# Side-chain swaps in a minibinder for a bacterial IDEAL domain protein

Target, a bacterial IDEAL domain-containing protein: MDAGALGLSVDSEFAIHAAAMAIRELDRDELEEAFIDMLHQKLVDRQLFLSILKEHGIDADFSFQYQTESQLS

Starting design, a 92-residue minibinder: SLREELASLIEQLSKASKLYSELQEKVISGGGSLVEEAISASKMLDFIFFMIGKVLIAEKEGEDTEETRRNVRFVEEMLRSLMRFLEKLLEQ

The predicted pose of the binder on its target:
Amino acid sequence: MDAGALGLSVDSEFAIHAAAMAIRELDRDELEEAFIDMLHQKLVDRQLFLSILKEHGIDADFSFQYQTESQLS
Amino acid sequence: SLREELASLIEQLSKASKLYSELQEKVISGGGSLVEEAISASKMLDFIFFMIGKVLIAEKEGEDTEETRRNVRFVEEMLRSLMRFLEKLLEQ
Repeated sequence: MDAGALGLSVDSEFAIHAAAMAIRELDRDELEEAFIDMLHQKLVDRQLFLSILKEHGIDADFSFQYQTESQLS
Repeated sequence: SLREELASLIEQLSKASKLYSELQEKVISGGGSLVEEAISASKMLDFIFFMIGKVLIAEKEGEDTEETRRNVRFVEEMLRSLMRFLEKLLEQ
């Protein structure tokens, strides 16, 4: 199970970059979508970051109350 | 308006997220240097996401209250502080 199991899109980084270039011009639904995409990207990036650190023998503890599904809104 | 404040918060969140991504790269290339700082920045960023989520819900439900406006100001200060922190770490 990869990042898709968390409801994340593999293309979300590109979409977030495009939205960041024009965020002030987005309508409300597009703003909400941009925010959700950024949250999903952060979760994917965290898992990748931890995996890379572990490969280098670094065991970082990123346990947060906000990483569980009940704490992410 | 609350809508304009929300757009401003999300724009700043995007900038902070980019800075955080740069810190991640620095930690990896430095063999784990600054990992504790990256953990601290990640926790602060998580809280900012949570708070912006609350503002987003309040705006969607039309609840432009004094509490929501105070939350917006608090998040703006947190974003400013986080970006300054990240910039200092990237200069190391």

## The site

The starting binder laid two helices across a largely helical target surface. Binder I10, L13, F49, I52 and L56 covered a hydrophobic face formed by target I23, L31, F35, M38 and L39, while binder Q24, V27, I28 and A38 gathered around target F49. Salt bridges joined binder E11 to target R24, binder E59 to target R28, binder K60 to target E32, and binder D46 to a basic patch at target K42 and R46.

All structures and effects on binding were computed, reflecting a prediction model's judgment of the interface rather than any measurement. Swaps refer to binder positions, and each mutant was built from and compared with the working design, the best found up to that point.

## The hydrophobic face and its charged edges

E11W/I52V left predicted affinity about the same and was not kept. W11 gave up the salt bridge to target R24 and lay against target A20 and I23, while V52 still reached target F35. The bridge may have been dispensable, or the new nonpolar contact may have offset its loss.

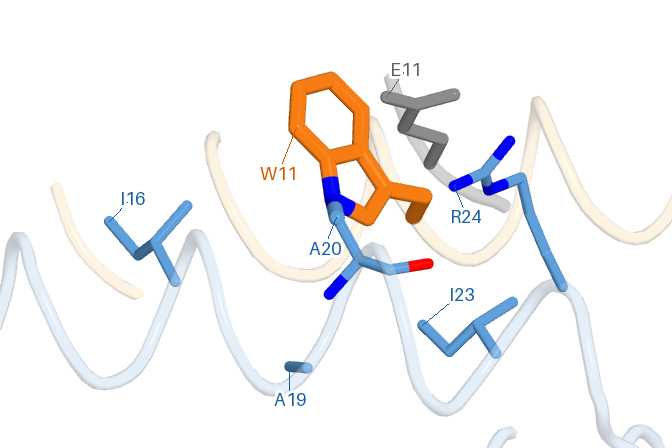
E11W beside target A20, I23 and R24, with the old side chain gray, the new one orange and target residues blue. Throughout, dashed lines are the polar contacts of just the one model drawn; only those that persist from model to model count as bonds in the text.

I10V/Q24E/F49P/F50L was predicted to bind much more weakly, and the model could not place it reliably. Binder I10 and F49 had both covered target F35 and M38. Proline removes the aromatic ring and disrupts helical hydrogen bonding, making F49P a plausible cause, though it was not tested alone.

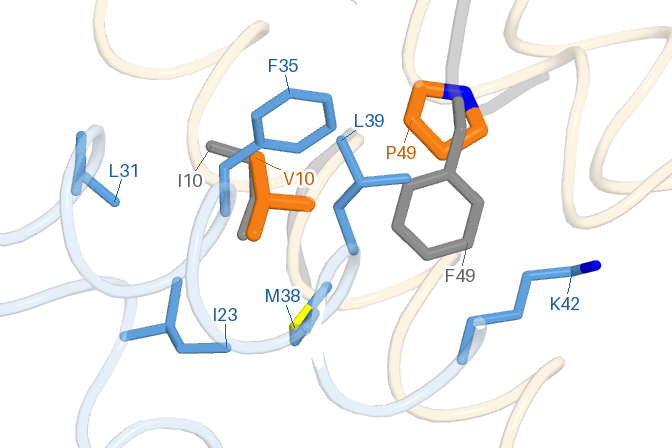
I10V and F49P, laid onto the earlier pose, with target I23, L31, F35, M38, L39 and K42.

E11D/K18Y/D46I/L56Q also ranked far lower, with no dependable binding geometry. Isoleucine could not replace the salt bridges from binder D46 to target K42 and R46, and glutamine put a polar group where binder L56 had met target F35. Either change could have contributed.

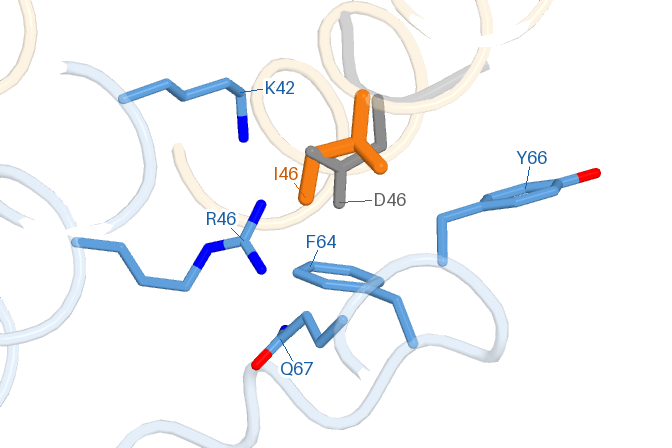
D46I, laid onto the earlier pose, near target K42, R46 and F64.

For S8L/I10F/V27Y/D46L, predicted affinity was lower. L46 exchanged its salt bridges for nonpolar contact with target K42, L43, R46 and F64. F10 lost target I23, Y27 added target L53, and L8 found no lasting partner. The binder shifted, suggesting that the added bulk did not fit the original arrangement.

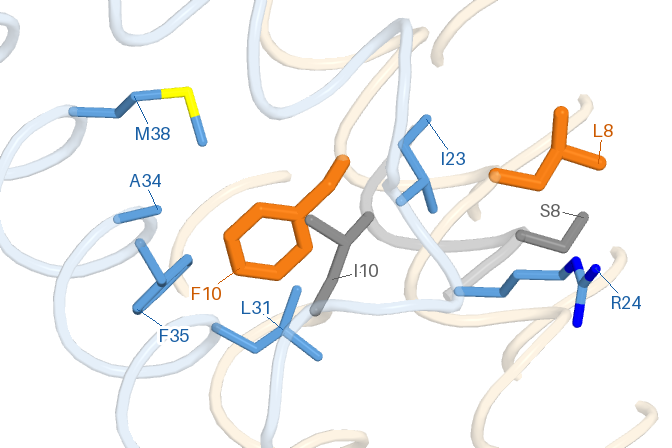
I10F and S8L with target I23, R24, L31, F35 and M38.

## Target I16, D45 and F35

S14F/S21Q/M44T/R69Q was predicted to bind more tightly and became the working design. Binder S14 had only grazed target I23 and M38, whereas F14 spread across both and reached target I16, A19 and A20. Q21, longer than serine, formed a hydrogen bond with target D45. T44 and Q69 made no steady target contact, so the ring and the hydrogen bond were the likeliest contributors, although their effects could not be separated.

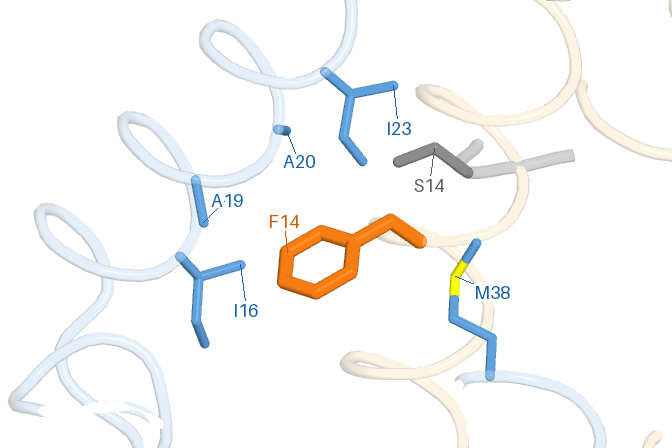
S14F among target I16, A19, A20, I23 and M38.

I52V alone ranked about level with the new working design and was set aside. Valine retained the contact with target F35, so the extra carbon of isoleucine appeared to matter little.

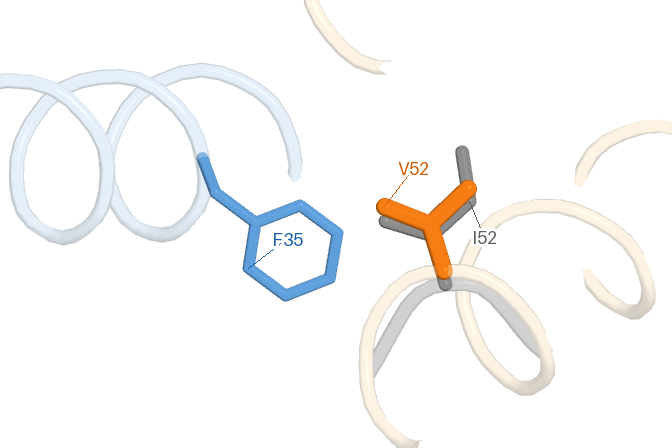
I52V next to target F35.

## The basic patch and target F49

The predicted effect of A7F/K43N/D46Y/K54W was strongly negative. Y46 contacted target L39, L43 and F64 instead of pairing with the basic patch, and binder Q21 lost its hydrogen bond to target D45. N43 hydrogen-bonded to target R46 and F7 added target I23 and R24, but these gains apparently did not compensate. W54 had no steady partner on the target.

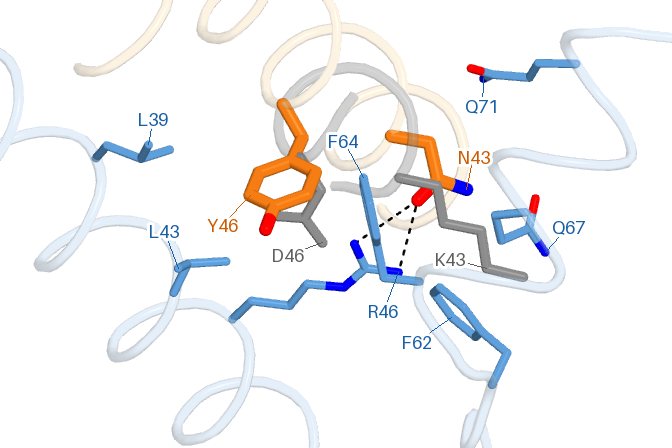
D46Y and K43N with target L39, L43, R46, F64 and Q67.

L13A/D46P/K54R/F74W was expected to hurt greatly and gave no trustworthy complex. Alanine shortened a side chain that had rested on target F35 and M38. Proline removed the charge facing the basic patch and probably strained binder helix 2.

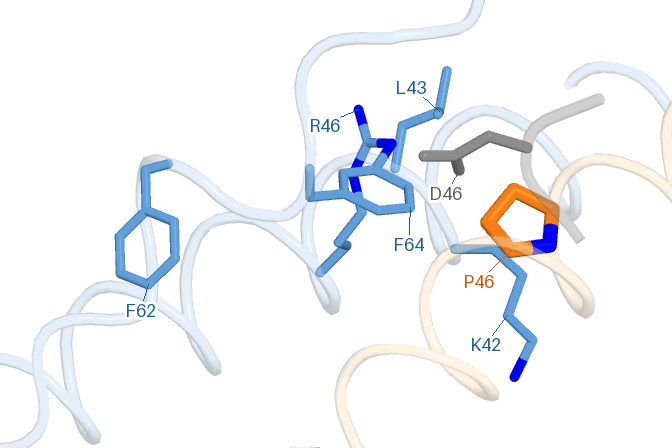
D46P near target K42, L43 and R46.

A7V/Q24H/V27T/R70H made little predicted difference and was not carried forward. H24 and T27 both stayed against target F49, with H24 also reaching target D45. V7 touched target R24, where alanine had touched L31, and the binder shifted. This region seemed to tolerate modest changes in size and polarity.

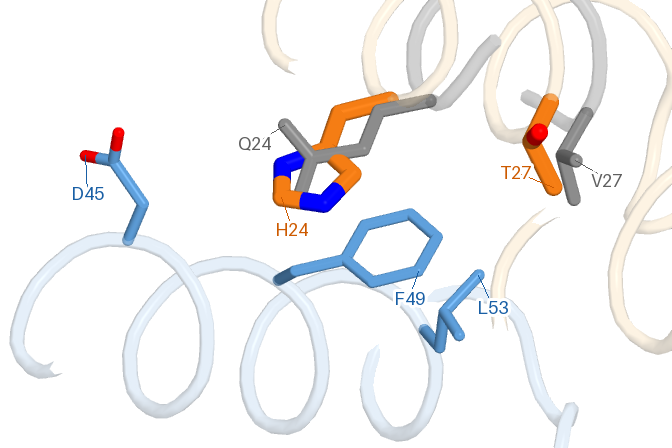
Q24H and V27T with target D45, F49 and L53.

## The face from target R24 to K42

I10F/F74L ranked lower. F10 added target F35 and M38 to the existing contacts with target I23 and L31, but binder A7 and E11 lost packing against the target. L74 lay outside the interface. Both mutants carrying F10 lost the contact between binder A7 and target L31, hinting that the ring displaced its neighbors.

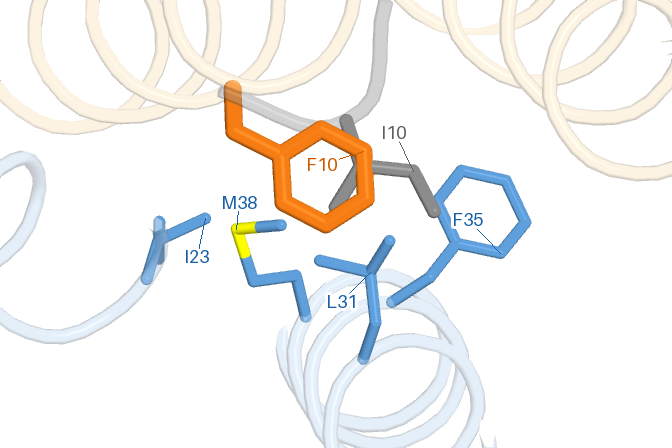
I10F against target I23, L31, F35 and M38.

Predicted affinity was far lower for L13M/D46V/F49V/E67L, whose placement on the target was uncertain. Valine at 46 could form no salt bridge, and valine at 49 was probably too short to span target F35, M38, L39 and K42 as the ring had done.

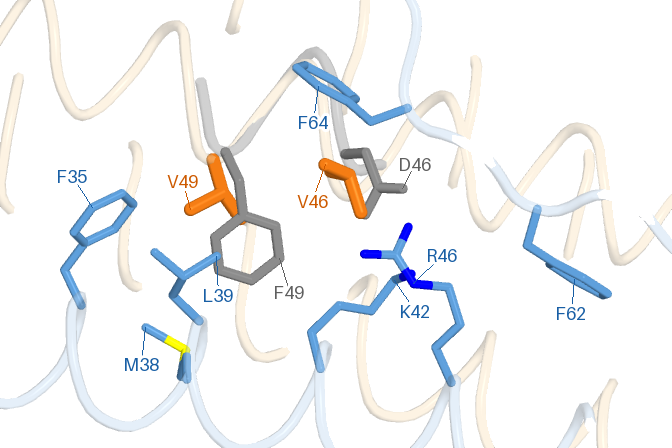
F49V and D46V, laid onto the earlier pose, with target F35, M38, L39, K42 and R46.

L6Q/A7Q was expected to help and became the working design. Q6 turned a nonpolar contact with target R28 into a hydrogen bond. Q7 kept target L31, added target I23 and R24, and hydrogen-bonded to the backbone of target R24 and L26. Glutamine may suit this helix-to-loop junction because its stem can lie on nonpolar atoms while its amide reaches exposed backbone.

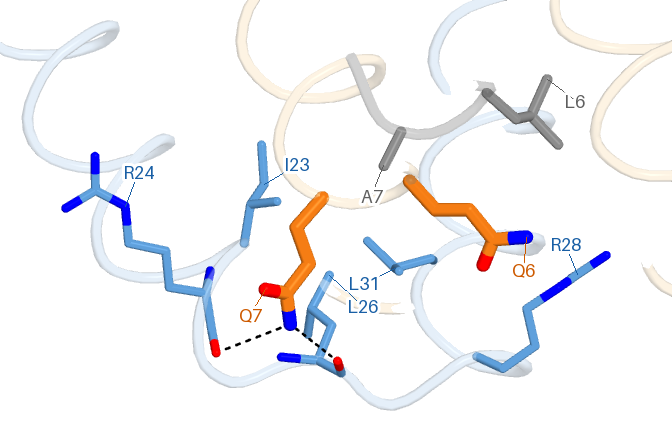
A7Q and L6Q with target I23, R24, L26, R28 and L31.

I28L/E36L/F49V/I52L was predicted to bind far more weakly, and no reliable pose emerged. The ring at binder 49 was again missing, while the leucines at 28 and 52 reshaped side chains that had met target F49, I52 and F35. The shared F49V pointed to the ring without isolating it.

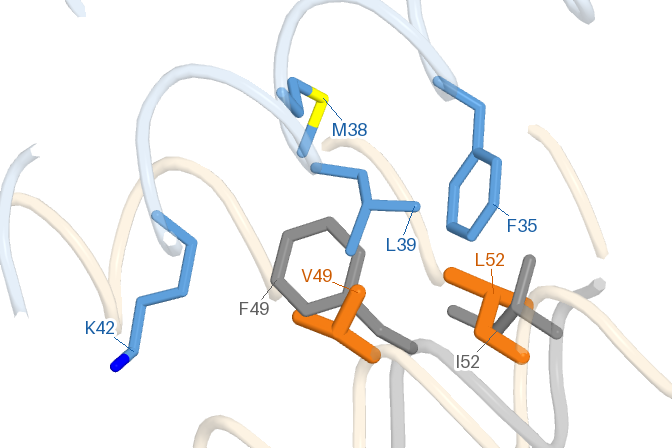
F49V and I52L with target F35, M38, L39 and K42.

Q7V/I10V/F14L/I39A ranked much lower. Every swap made a side chain smaller. V7 lost the backbone hydrogen bonds, V10 lost target F35, and A39 lost target F64. L14 gave up target A15 and I16 while gaining I23. Thinner coverage at several places probably added up.

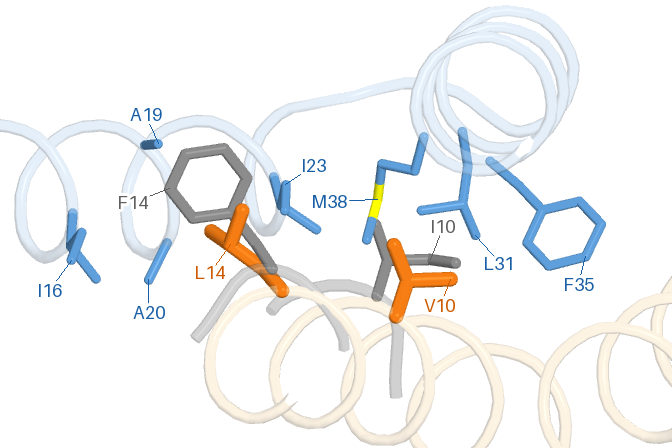
F14L and I10V with target I16, A19, I23, L31, F35 and M38.

Q6I/E36L/F49I/K60L had a large negative predicted effect. I49 kept target L39 and K42 but no longer reached F35 or M38, so hydrophobicity alone did not reproduce the ring's coverage. I6 lost the hydrogen bond to target R28. L60 traded the salt bridge with target E32 for contact with target D27, R28 and L31, and the binder moved.

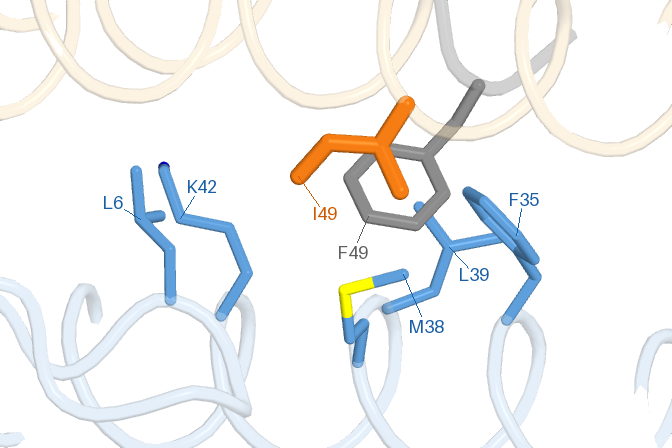
F49I with target F35, M38, L39 and K42.

## The basic patch and binder helix 1

With L19F/Q24F/K43W/D46E, predicted affinity dropped sharply. E46 kept the negative charge but bridged only to target R46, and W43 leaned on that same arginine. F19 lost target L8. F24 spread over target F49, I52 and L53, while binder V27 and I28 lost target F49. Crowding and the altered reach of the acid were both possible causes.

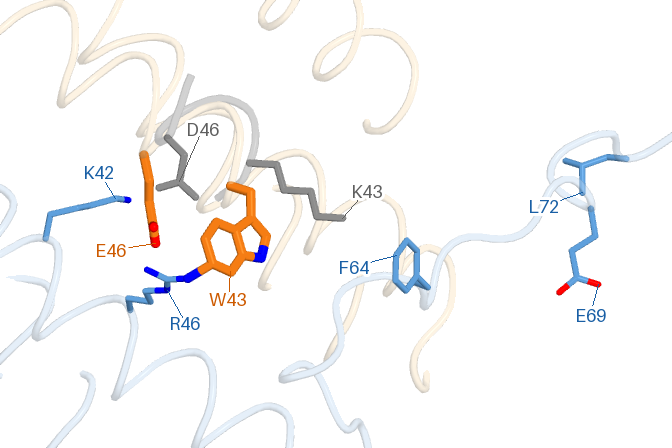
D46E and K43W near target K42, R46 and F64.

F14I/Q21K/Q24S/I39V was also predicted to bind much more weakly. K21 only brushed target D45, so the hydrogen bond was lost despite a complementary charge, and V39 lost target F64. S24 still met target F49, and I14 touched target I16, A19, I23 and M38. These modest contact changes did not fully explain the size of the drop.

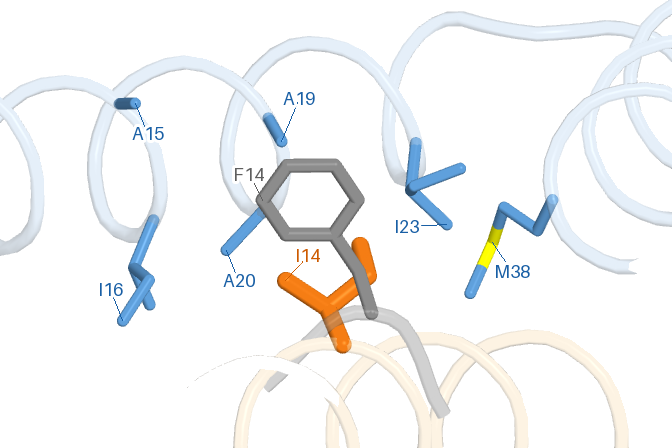
F14I with target A15, I16, A19, I23 and M38.

E11A ranked higher and was kept. Glutamate had touched target A20 and formed a salt bridge with target R24; alanine sat against target A19 and A20. Binder Q12 gained target I16 and binder K15 gained target S12 and A15, although binder Q7 lost target L26 and L31 and binder F14 lost target I16. As a lone swap, E11A showed that the bridge was dispensable in this design. A methyl group may have let the helices settle together, though the earlier tolerance of tryptophan suggested that small size was not essential.

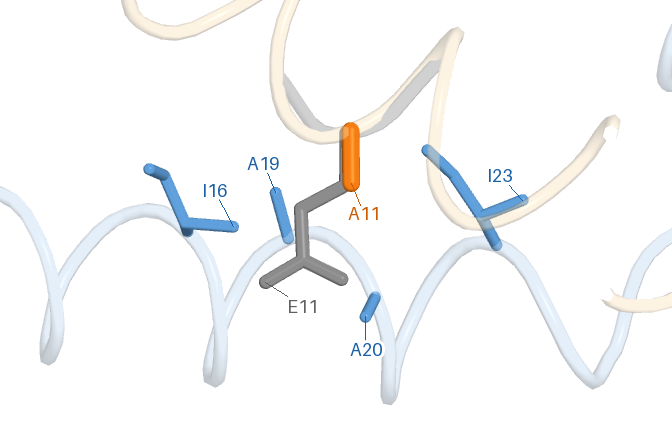
E11A, with the old binder laid onto the new pose, beside target I16, A19, A20 and I23.

## The complex

The best design carried L6Q/A7Q/E11A/S14F/S21Q/M44T/R69Q and ranked far higher than the start, with a confidently predicted interface.

Final design: SLREEQQSLIAQLFKASKLYQELQEKVISGGGSLVEEAISASKTLDFIFFMIGKVLIAEKEGEDTEETQRNVRFVEEMLRSLMRFLEKLLEQ

Binder helix 3 also took part in this model, with R80, M83, R84 and E87 meeting target L6 to S9, S12, E13 and I16. None of those binder positions had been swapped, so their contribution was untested.

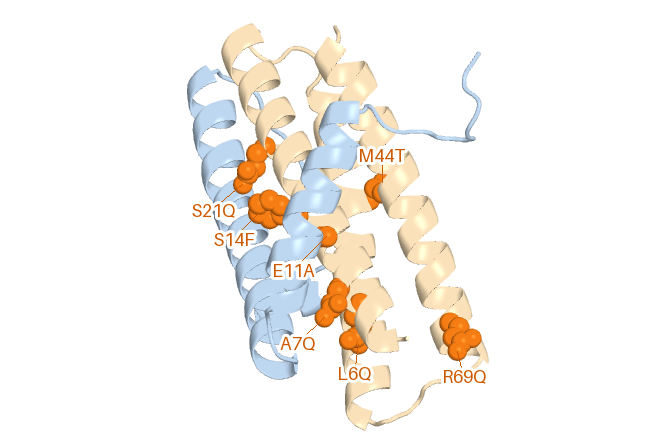
The final complex, with the target pale blue, the binder pale orange and side chains that differ from the start as orange spheres.

## What the target wants

The predictions favored hydrophobic coverage of target I23, L31, F35, M38 and L39, supplied by binder I10, L13, F14, F49 and L56, with isoleucine or valine at 52. They also favored aspartate at binder 46, facing target K42 and R46. Every mutant that replaced binder I10, F14, D46 or F49 ranked lower, although each carried other swaps too.

At the edges, the favored designs had glutamines at binder 6 and 7 near target R24 to R28, glutamine at 21 for target D45, and alanine at 11 against target A19 and A20. They retained binder E59 and K60 opposite target R28 and E32, and binder Q24, V27 and I28 around target F49, where modest substitutions were tolerated.

The predictions argued against prolines in helix 2, smaller side chains at binder 14 or 49, changes in size at 10, and replacing the aspartate at 46, even with glutamate. Added bulk was often disfavored when neighboring contacts were lost, and the clearest case for a large ring was at 14, where a serine had left nonpolar target surface uncovered.